# Nanobody substitutions against a Hymenobacter STAS/SEC14 protein

The target was a STAS/SEC14 domain-containing protein from Hymenobacter.

Target sequence: MAAAYFLHNADLLILENQAGKVVYHSAGYVRLDWYSTPASDAEVQRLYEAASEALLQYGVTGILTDHRDMRPLSADLQHWLVSTWTQQAVQDCGYQRAAVVQSFNVFSRLAAAQVVMQLGRLPLTVKYFDNEAEAESWLLEE

Starting nanobody: QVQLQESGGGLVQPGGSLRLSCAASGTDFSGRSMGWYRQAPGKERELVASIRSSGTTIYAESVEGRFTISRDNVKNTLYLQMNSLKPEDTAMYYCRDQSTGSWGQGTQVTVSS

Computed backbone of the complex, before any changes:
Amino acid sequence: MAAAYFLHNADLLILENQAGKVVYHSAGYVRLDWYSTPASDAEVQRLYEAASEALLQYGVTGILTDHRDMRPLSADLQHWLVSTWTQQAVQDCGYQRAAVVQSFNVFSRLAAAQVVMQLGRLPLTVKYFDNEAEAESWLLEE
Amino acid sequence: QVQLQESGGGLVQPGGSLRLSCAASGTDFSGRSMGWYRQAPGKERELVASIRSSGTTIYAESVEGRFTISRDNVKNTLYLQMNSLKPEDTAMYYCRDQSTGSWGQGTQVTVSS
């Protein structure tokens, strides 16, 4: 049942590098999955860019980002996310919803909370979840 | 709220041309990031062409050199000029406001072999 369903509904890999992967889920959202292996800021930035490009490519509005294994973001990455990437993703790619599956790493959660607080003026809704099923359900609502 | 209405689709022979139009109402069209998408039966919806808020245009590799996206800010209308049409261009074509995520109703393009 589940195996057959996932084969027909298989994710489309957009990009994978040392930092993680970007996947288009055919239900209509983008996944951003992070690895715990060390990676450069450039590799992290490339995944965010691939995610917003996928939003544009497939005409969808939501990213499910799984922070449970994610390493802490550098201060430079946090600044770039707030000042550059998120604004462009909202303006040019249709980014409207971020479903964040919580990281067990304390630094990642603190860094993510700081980014969310700095994004409060954009028309972007961010919600936190402790499981993927609820995150997905929320992204697929209206 | 932006409302989008596509037109200009139809049946055409391979090698032919069509121009799609998307009329936008209810807002200032200039400076918006807009796009054309298509969806063939059984396939995922995909970007065909986009014009960004900066004015930069983006094309899918499959249509580059054959399709041209443009807009008329006076008429609040987005266009897609489609030349050298191929059977694989057959799809429902949708206009989208990229910043709001709003979609038009779609217009069918059929390229018969």
């Amino acid at each position: 049942m589940a195996a057959a369903y996932f084969l027909h509904n298989a994710d489309l890999l957009i990009l994978e590098n040392q930092a993680g992967k970007v996947v288009y889920h055919s239900a209509g959202y983008v996944r951003l999955d992070w690895y715990s292996t060390p990676a450069s800021d450039a590799e992290v930035q490339r995944l965010y860019e691939a995610a917003s490009e996928a939003l544009l490519q497939y005409g969808v509005t939501g990213i499910l980002t799984d922070h449970r294994d994610m390493r802490p973001l550098s201060a430079d990455l946090q600044h770039w996310l707030v000042s550059t990437w998120t604004q462009q993703a909202v303006q040019d790619c249709g980014y409207q919803r971020a479903a964040v599956v919580q990281s067990f790493n304390v630094f990642s959660r603190l860094a993510a909370a700081q980014v969310v607080m700095q994004l409060g003026r954009l028309p972007l809704t961010v919600k936190y979840f402790d499981n993927e099923a609820e995150a997905e359900s929320w992204l697929l609502e209206e | 709220q932006v409302q989008l209405q596509e037109s200009g689709g139809g049946l055409v022979q391979p090698g032919g041309s069509l121009r799609l139009s998307c009329a936008a109402s209810g807002t200032d069209f200039s400076g918006r990031s807009m796009g054309w998408y298509r969806q063939a039966p059984g396939k995922e919806r995909e970007l065909v062409a986009s014009i960004r808020s900066s004015g930069t245009t983006i094309y899918a590799e499959s249509v580059e050199g054959r399709f041209t996206i443009s807009r008329d800010n006076v008429k609040n209308t987005l266009y897609l000029q489609m030349n050298s049409l191929k059977p694989e261009d057959t799809a429902m074509y949708y206009c989208r406001d990229q910043s709001t995520g709003s979609w038009g109703q779609g217009t069918q393009v059929t390229v018969s072999s």

All structures and outcomes here were computed, with each verdict resting on a prediction model's score for the interface rather than on an experiment.

## The CDR side chains around target Gly59 and Asp92

Step 1, Arg96Tyr in the binder's CDR3 (numbering is sequential along each chain), came out far behind the starting design in the prediction. Arg96 had rested against Gly59 in a target loop, and with tyrosine the model found no reliable placement for the nanobody. Glycine leaves the backbone exposed, and a flexible arginine may lie along such a surface more easily than a rigid ring. The starting design remained the baseline.

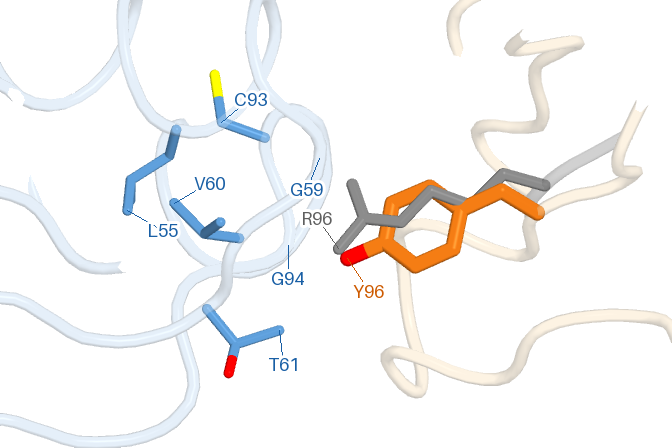
Arg96Tyr near target Gly59, Val60 and Thr61, with the old side chain in gray, the new one in orange and target residues in blue. In every panel, a dashed line is a polar contact in that particular model; the text counts only contacts that most of the models share.

Step 2, Arg52Lys/Ser99Asn/Gly101Pro, was inferior by the score and was dropped. In CDR2, Arg52 had packed against target Asp92, while in CDR3, Ser99 had met target Gln91 and Gly101 had grazed target Gln96. Lysine kept the charge but lost arginine's broad, flat tip, and proline restricted the backbone. The variant's placement was uncertain, and no single substitution could be blamed.

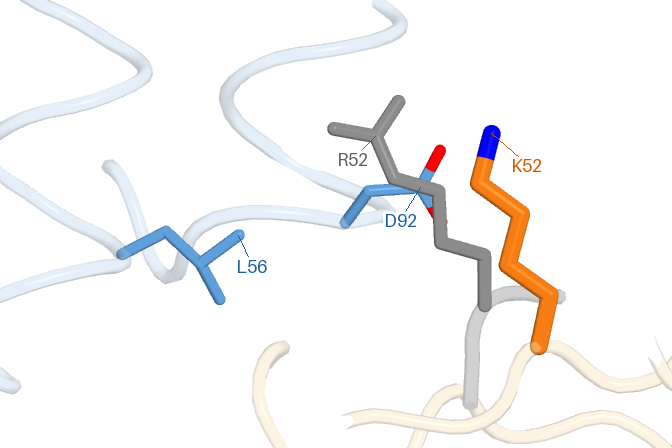
Arg52Lys near target Leu56 and Asp92, with the variant laid onto the earlier design's pose.

Step 3 tried Ser50Glu in CDR2 and fell behind the baseline in the prediction. Serine had only brushed target Leu56, and the variant gave no trustworthy complex. A negative charge probably sat poorly between that hydrophobic leucine and the target's acidic Asp92.

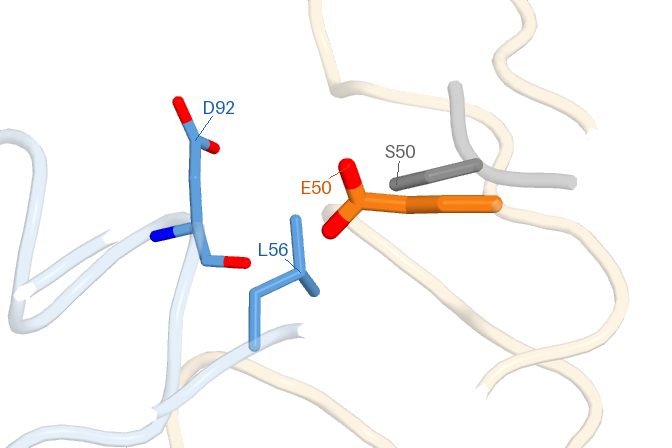
Ser50Glu with target Leu56 and Asp92.

Step 4, Ser99Gly in CDR3, proved far inferior by the score. It removed the side chain of a residue that had lain against target Gln91, and the model could no longer dock the nanobody with confidence. Lost contact, a floppier loop or both might have been responsible.

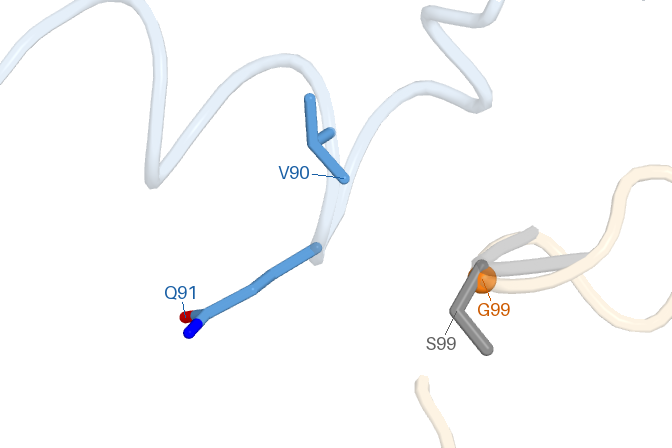
Ser99Gly beside target Val90 and Gln91, with the variant superimposed on the earlier design's pose.

In step 5, Ser33Phe in CDR1 left the design far behind in the prediction. Ser33 had sat against Asp92, in a target helix, and hydrogen-bonded to its backbone. A phenyl ring cannot replace that hydroxyl and was probably too bulky for so close an approach, although no dependable structure emerged to show this. The baseline was still the starting design.

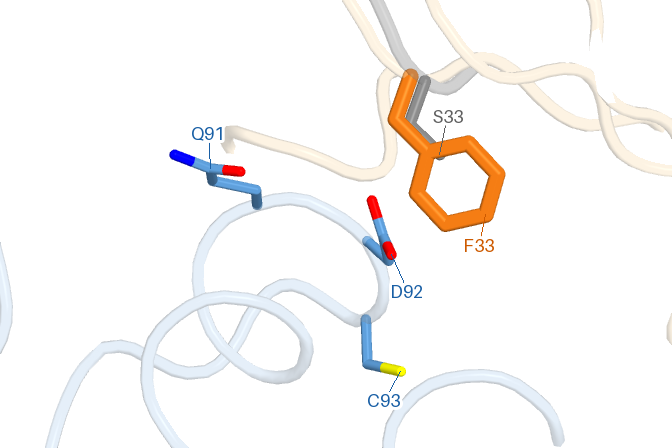
Ser33Phe with target Gln91, Asp92 and Cys93.

## CDR3 and the target loop at Gly94

Step 6, Gln98Asn in CDR3, came out ahead in the prediction and became the baseline. Like glutamine, asparagine packed against target Leu56 and made a backbone-to-backbone hydrogen bond with target Gly94. The gains appeared elsewhere: binder Ser53 now leaned on target Gln91, and binder Ser99 hydrogen-bonded to that residue's backbone. Shortening the amide side chain by one carbon may have let the surrounding loops settle against the helix.

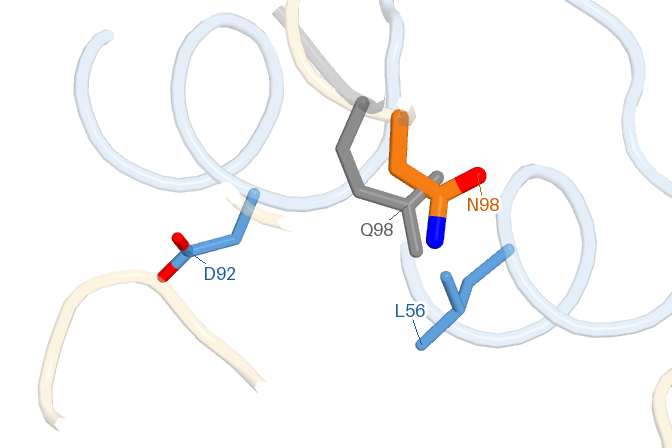
Gln98Asn with target Leu56 and Asp92.

Step 7 applied Arg96Tyr to this new baseline, and the result was far inferior by the score. As in step 1, arginine's contact with target Gly59 gave way to an unreliable complex. The shorter side chain at binder position 98 had evidently done nothing to accommodate the ring, so Arg96 stayed.

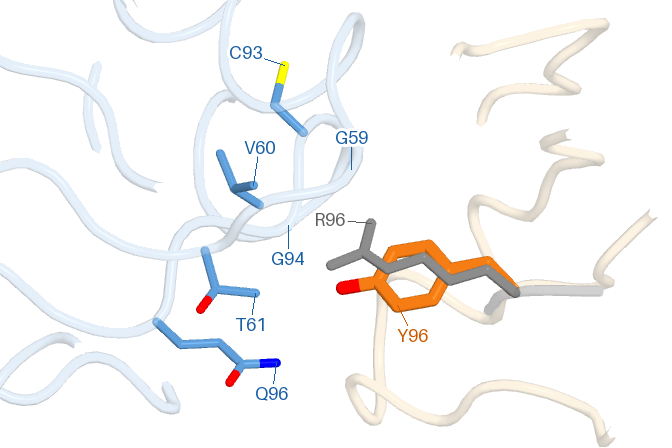
Arg96Tyr among target Gly59, Val60, Thr61, Gly94 and Gln96.

## The target helix at Val90, Gln91 and Asp92

Step 8, Gly31Ser in CDR1, was superior by the score and was carried forward. Glycine had made no consistent contact, and serine only just reached target Gln91. Nearby, binder Ser33 traded its hydrogen bond to the backbone of target Asp92 for one to the side chain, while binder Ser53 lost its packing and hydrogen bond with Gln91. These mixed changes did not clearly explain the gain, though replacing glycine may have steadied the loop.

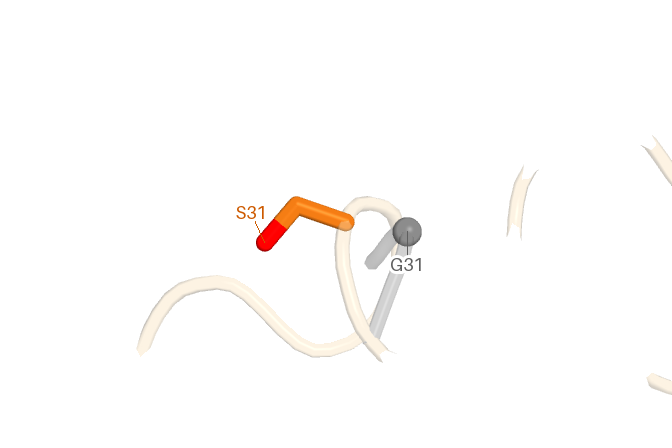
Gly31Ser, with no target residue close enough to be drawn.

Step 9 combined Ser33Phe/Ser50Gln/Arg52Asn and landed far behind the baseline in the prediction. Target Asp92 had been held by a hydrogen bond from binder Ser33 and by packing and a salt bridge from binder Arg52, while binder Ser50 had skimmed target Leu56. The variant removed both the hydroxyl and the positive charge that suited the aspartate, and it had no convincing placement. Ser33Phe had been damaging alone, so the share of the other two was unknown.

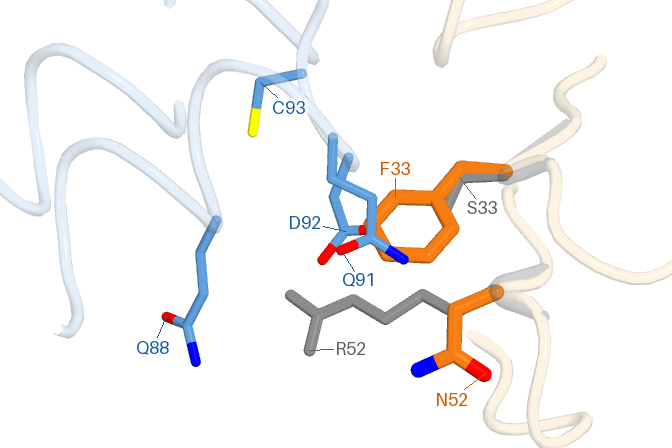
Ser33Phe and Arg52Asn near target Gln88, Gln91, Asp92 and Cys93, with the variant laid onto the earlier design's pose.

Step 10, Ser33Ala/Ser50Tyr/Ser99Lys, was far inferior by the score, leaving the baseline unchanged. Binder Ser33 had hydrogen-bonded to target Asp92, and binder Ser99 to the backbone of target Gln91. Both hydroxyls disappeared, and a large ring replaced the small serine beside target Leu56. Crowding or lost polar contacts were plausible causes, but the modelled complex was too uncertain to distinguish them.

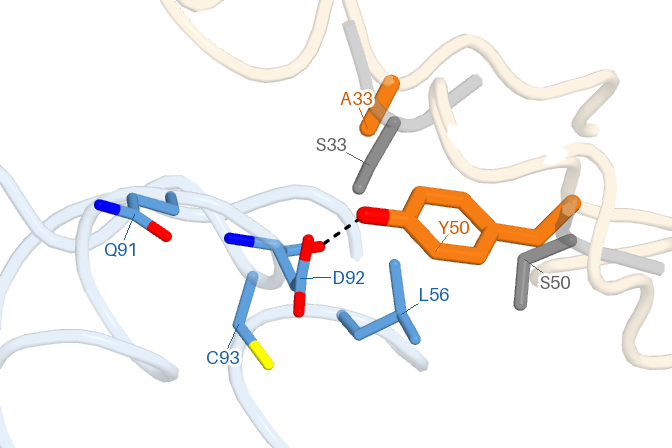
Ser50Tyr and Ser33Ala with target Leu56, Gln91, Asp92 and Cys93.

With Ser99Tyr in CDR3, step 11 moved ahead in the prediction and set a new baseline. Serine's hydrogen bond to the backbone of target Gln91 was exchanged for packing against target Val90, Gln91 and Pro123. Valine and proline offer nonpolar surfaces that suit an aromatic ring, and the broader contact probably outweighed the lost bond. Meanwhile, binder Ser33 switched back to the backbone of target Asp92, and binder Asn98 stopped packing against target Leu56.

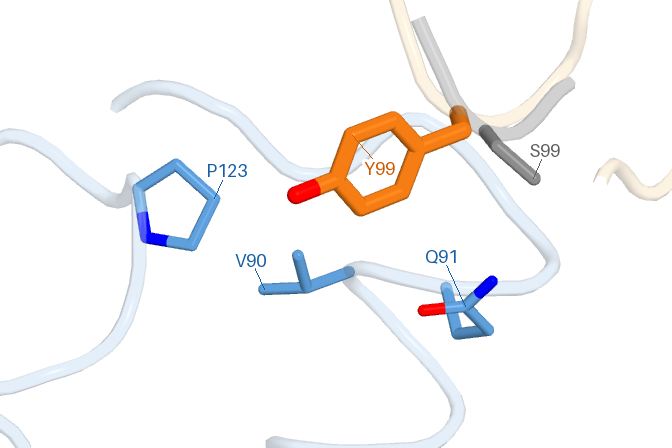
Ser99Tyr with target Val90, Gln91 and Pro123.

Step 12, Arg32Asn/Ser33Ala/Gly101Ala, was superior by the score, and all three substitutions joined the baseline. In CDR1, position 32 had no steady target contact before or after, while Ala33 still lay against target Asp92 without serine's hydrogen bond. In CDR3, Ala101 lightly touched target Thr61 and Gln96, where glycine had reached only Gln96.

These contacts offered little explanation, and no one substitution could take the credit. The step did show that the hydroxyl at binder position 33 was dispensable in this background, suggesting that alanine had not been the main trouble in step 10.

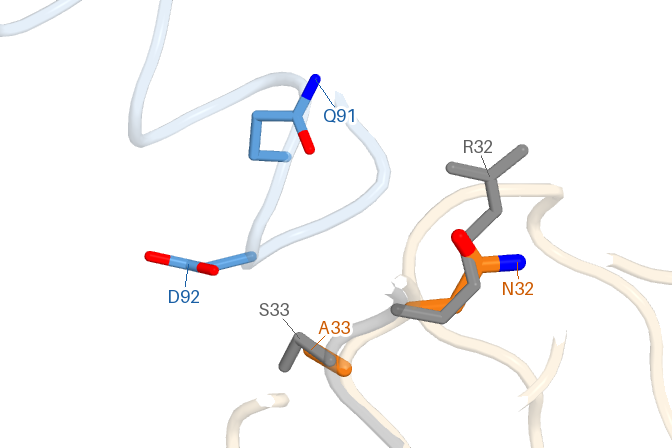
Ser33Ala and Arg32Asn with target Gln91 and Asp92.

## The surfaces beside target Leu56 and Pro123

Step 13, Ser50Ala in CDR2, came out about level with the baseline in the prediction and was not kept. Alanine grazed target Leu56 just as serine had, so the hydroxyl seemed to add little. Small size may have mattered more, since every variant with a larger residue here had fallen behind, though only glutamate had been tested alone.

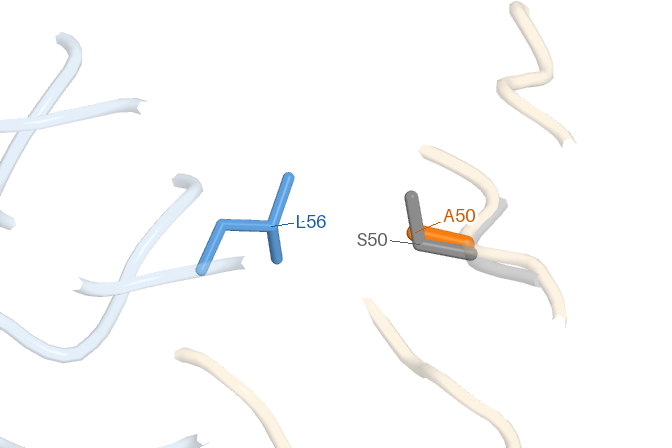
Ser50Ala beside target Leu56.

Step 14, Ala33Val/Arg52Lys/Asn98Tyr, was far inferior by the score and was discarded. Binder Ala33 and Arg52 had both pressed against target Asp92, the arginine adding a salt bridge, and the backbone of binder Asn98 had bonded to that of target Gly94. The model could not place the variant reliably. Extra bulk at positions 33 and 98 may have held the loops off the target, or lysine may have engaged the aspartate less well, but these effects were not separated.

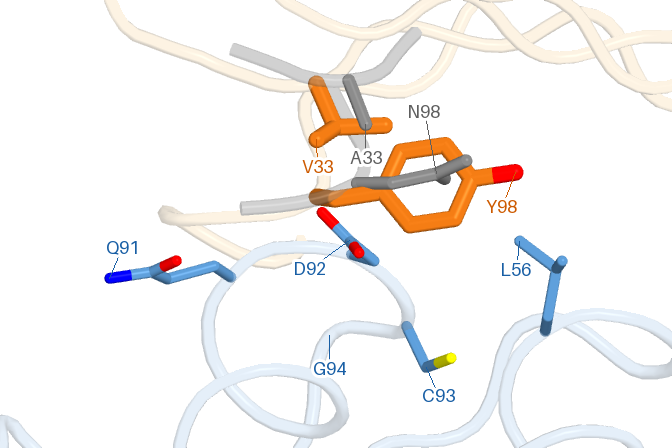
Asn98Tyr and Ala33Val near target Leu56, Gln91, Asp92 and Gly94.

Step 15, Tyr99Asn in CDR3, came out behind in the prediction, so tyrosine stayed. Where the ring had packed against target Val90, Gln91 and Pro123, asparagine made only glancing contact with Val90, Gln91 and Gly94. This supported the inference that a small polar amide could not cover the patch as the ring did.

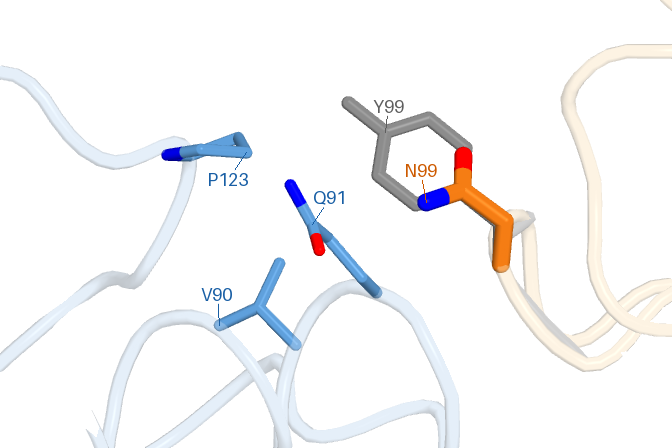
Tyr99Asn with target Val90, Gln91 and Pro123.

## The whole interface

The best design was the one from step 12, carrying Gly31Ser/Arg32Asn/Ser33Ala/Gln98Asn/Ser99Tyr/Gly101Ala. It finished far ahead of the starting nanobody in the prediction, with a confidently modelled interface.

Final nanobody: QVQLQESGGGLVQPGGSLRLSCAASGTDFSSNAMGWYRQAPGKERELVASIRSSGTTIYAESVEGRFTISRDNVKNTLYLQMNSLKPEDTAMYYCRDNYTASWGQGTQVTVSS

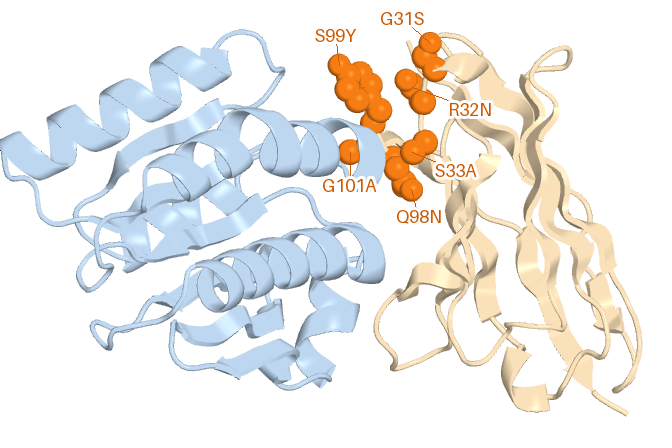
The whole final complex, with the target in pale blue, the binder in pale orange and side chains that differ from the start as orange spheres.

Part of the predicted interface came from the binder's framework. Tyr37 hydrogen-bonded to the backbone of target Leu56 and, with Trp103, lay against target Gly59. Glu44 hydrogen-bonded to target Tyr24, and Leu47 covered target Leu56 and Gln57, sharing a backbone hydrogen bond with the latter. In CDR3, the backbone of Thr100 bonded to target Gln96. None of these binder residues was varied, so their tolerance for change remained unknown.

Among the binder positions tested, the predictions favored arginine at 96 against target Gly59, a short amide at 98 where the backbone met target Gly94, and tyrosine at 99 across target Val90, Gln91 and Pro123. Around target Asp92, they favored a small residue at 33, alanine or serine, and a salt-bridging arginine at 52, although that arginine was only replaced in combinations. Serine was preferred to glycine at 31, and serine or alanine served about equally at 50. The substitutions to avoid, by the same predictions, were a bulky ring at 33 or 96, glutamate at 50, and glycine or asparagine at 99.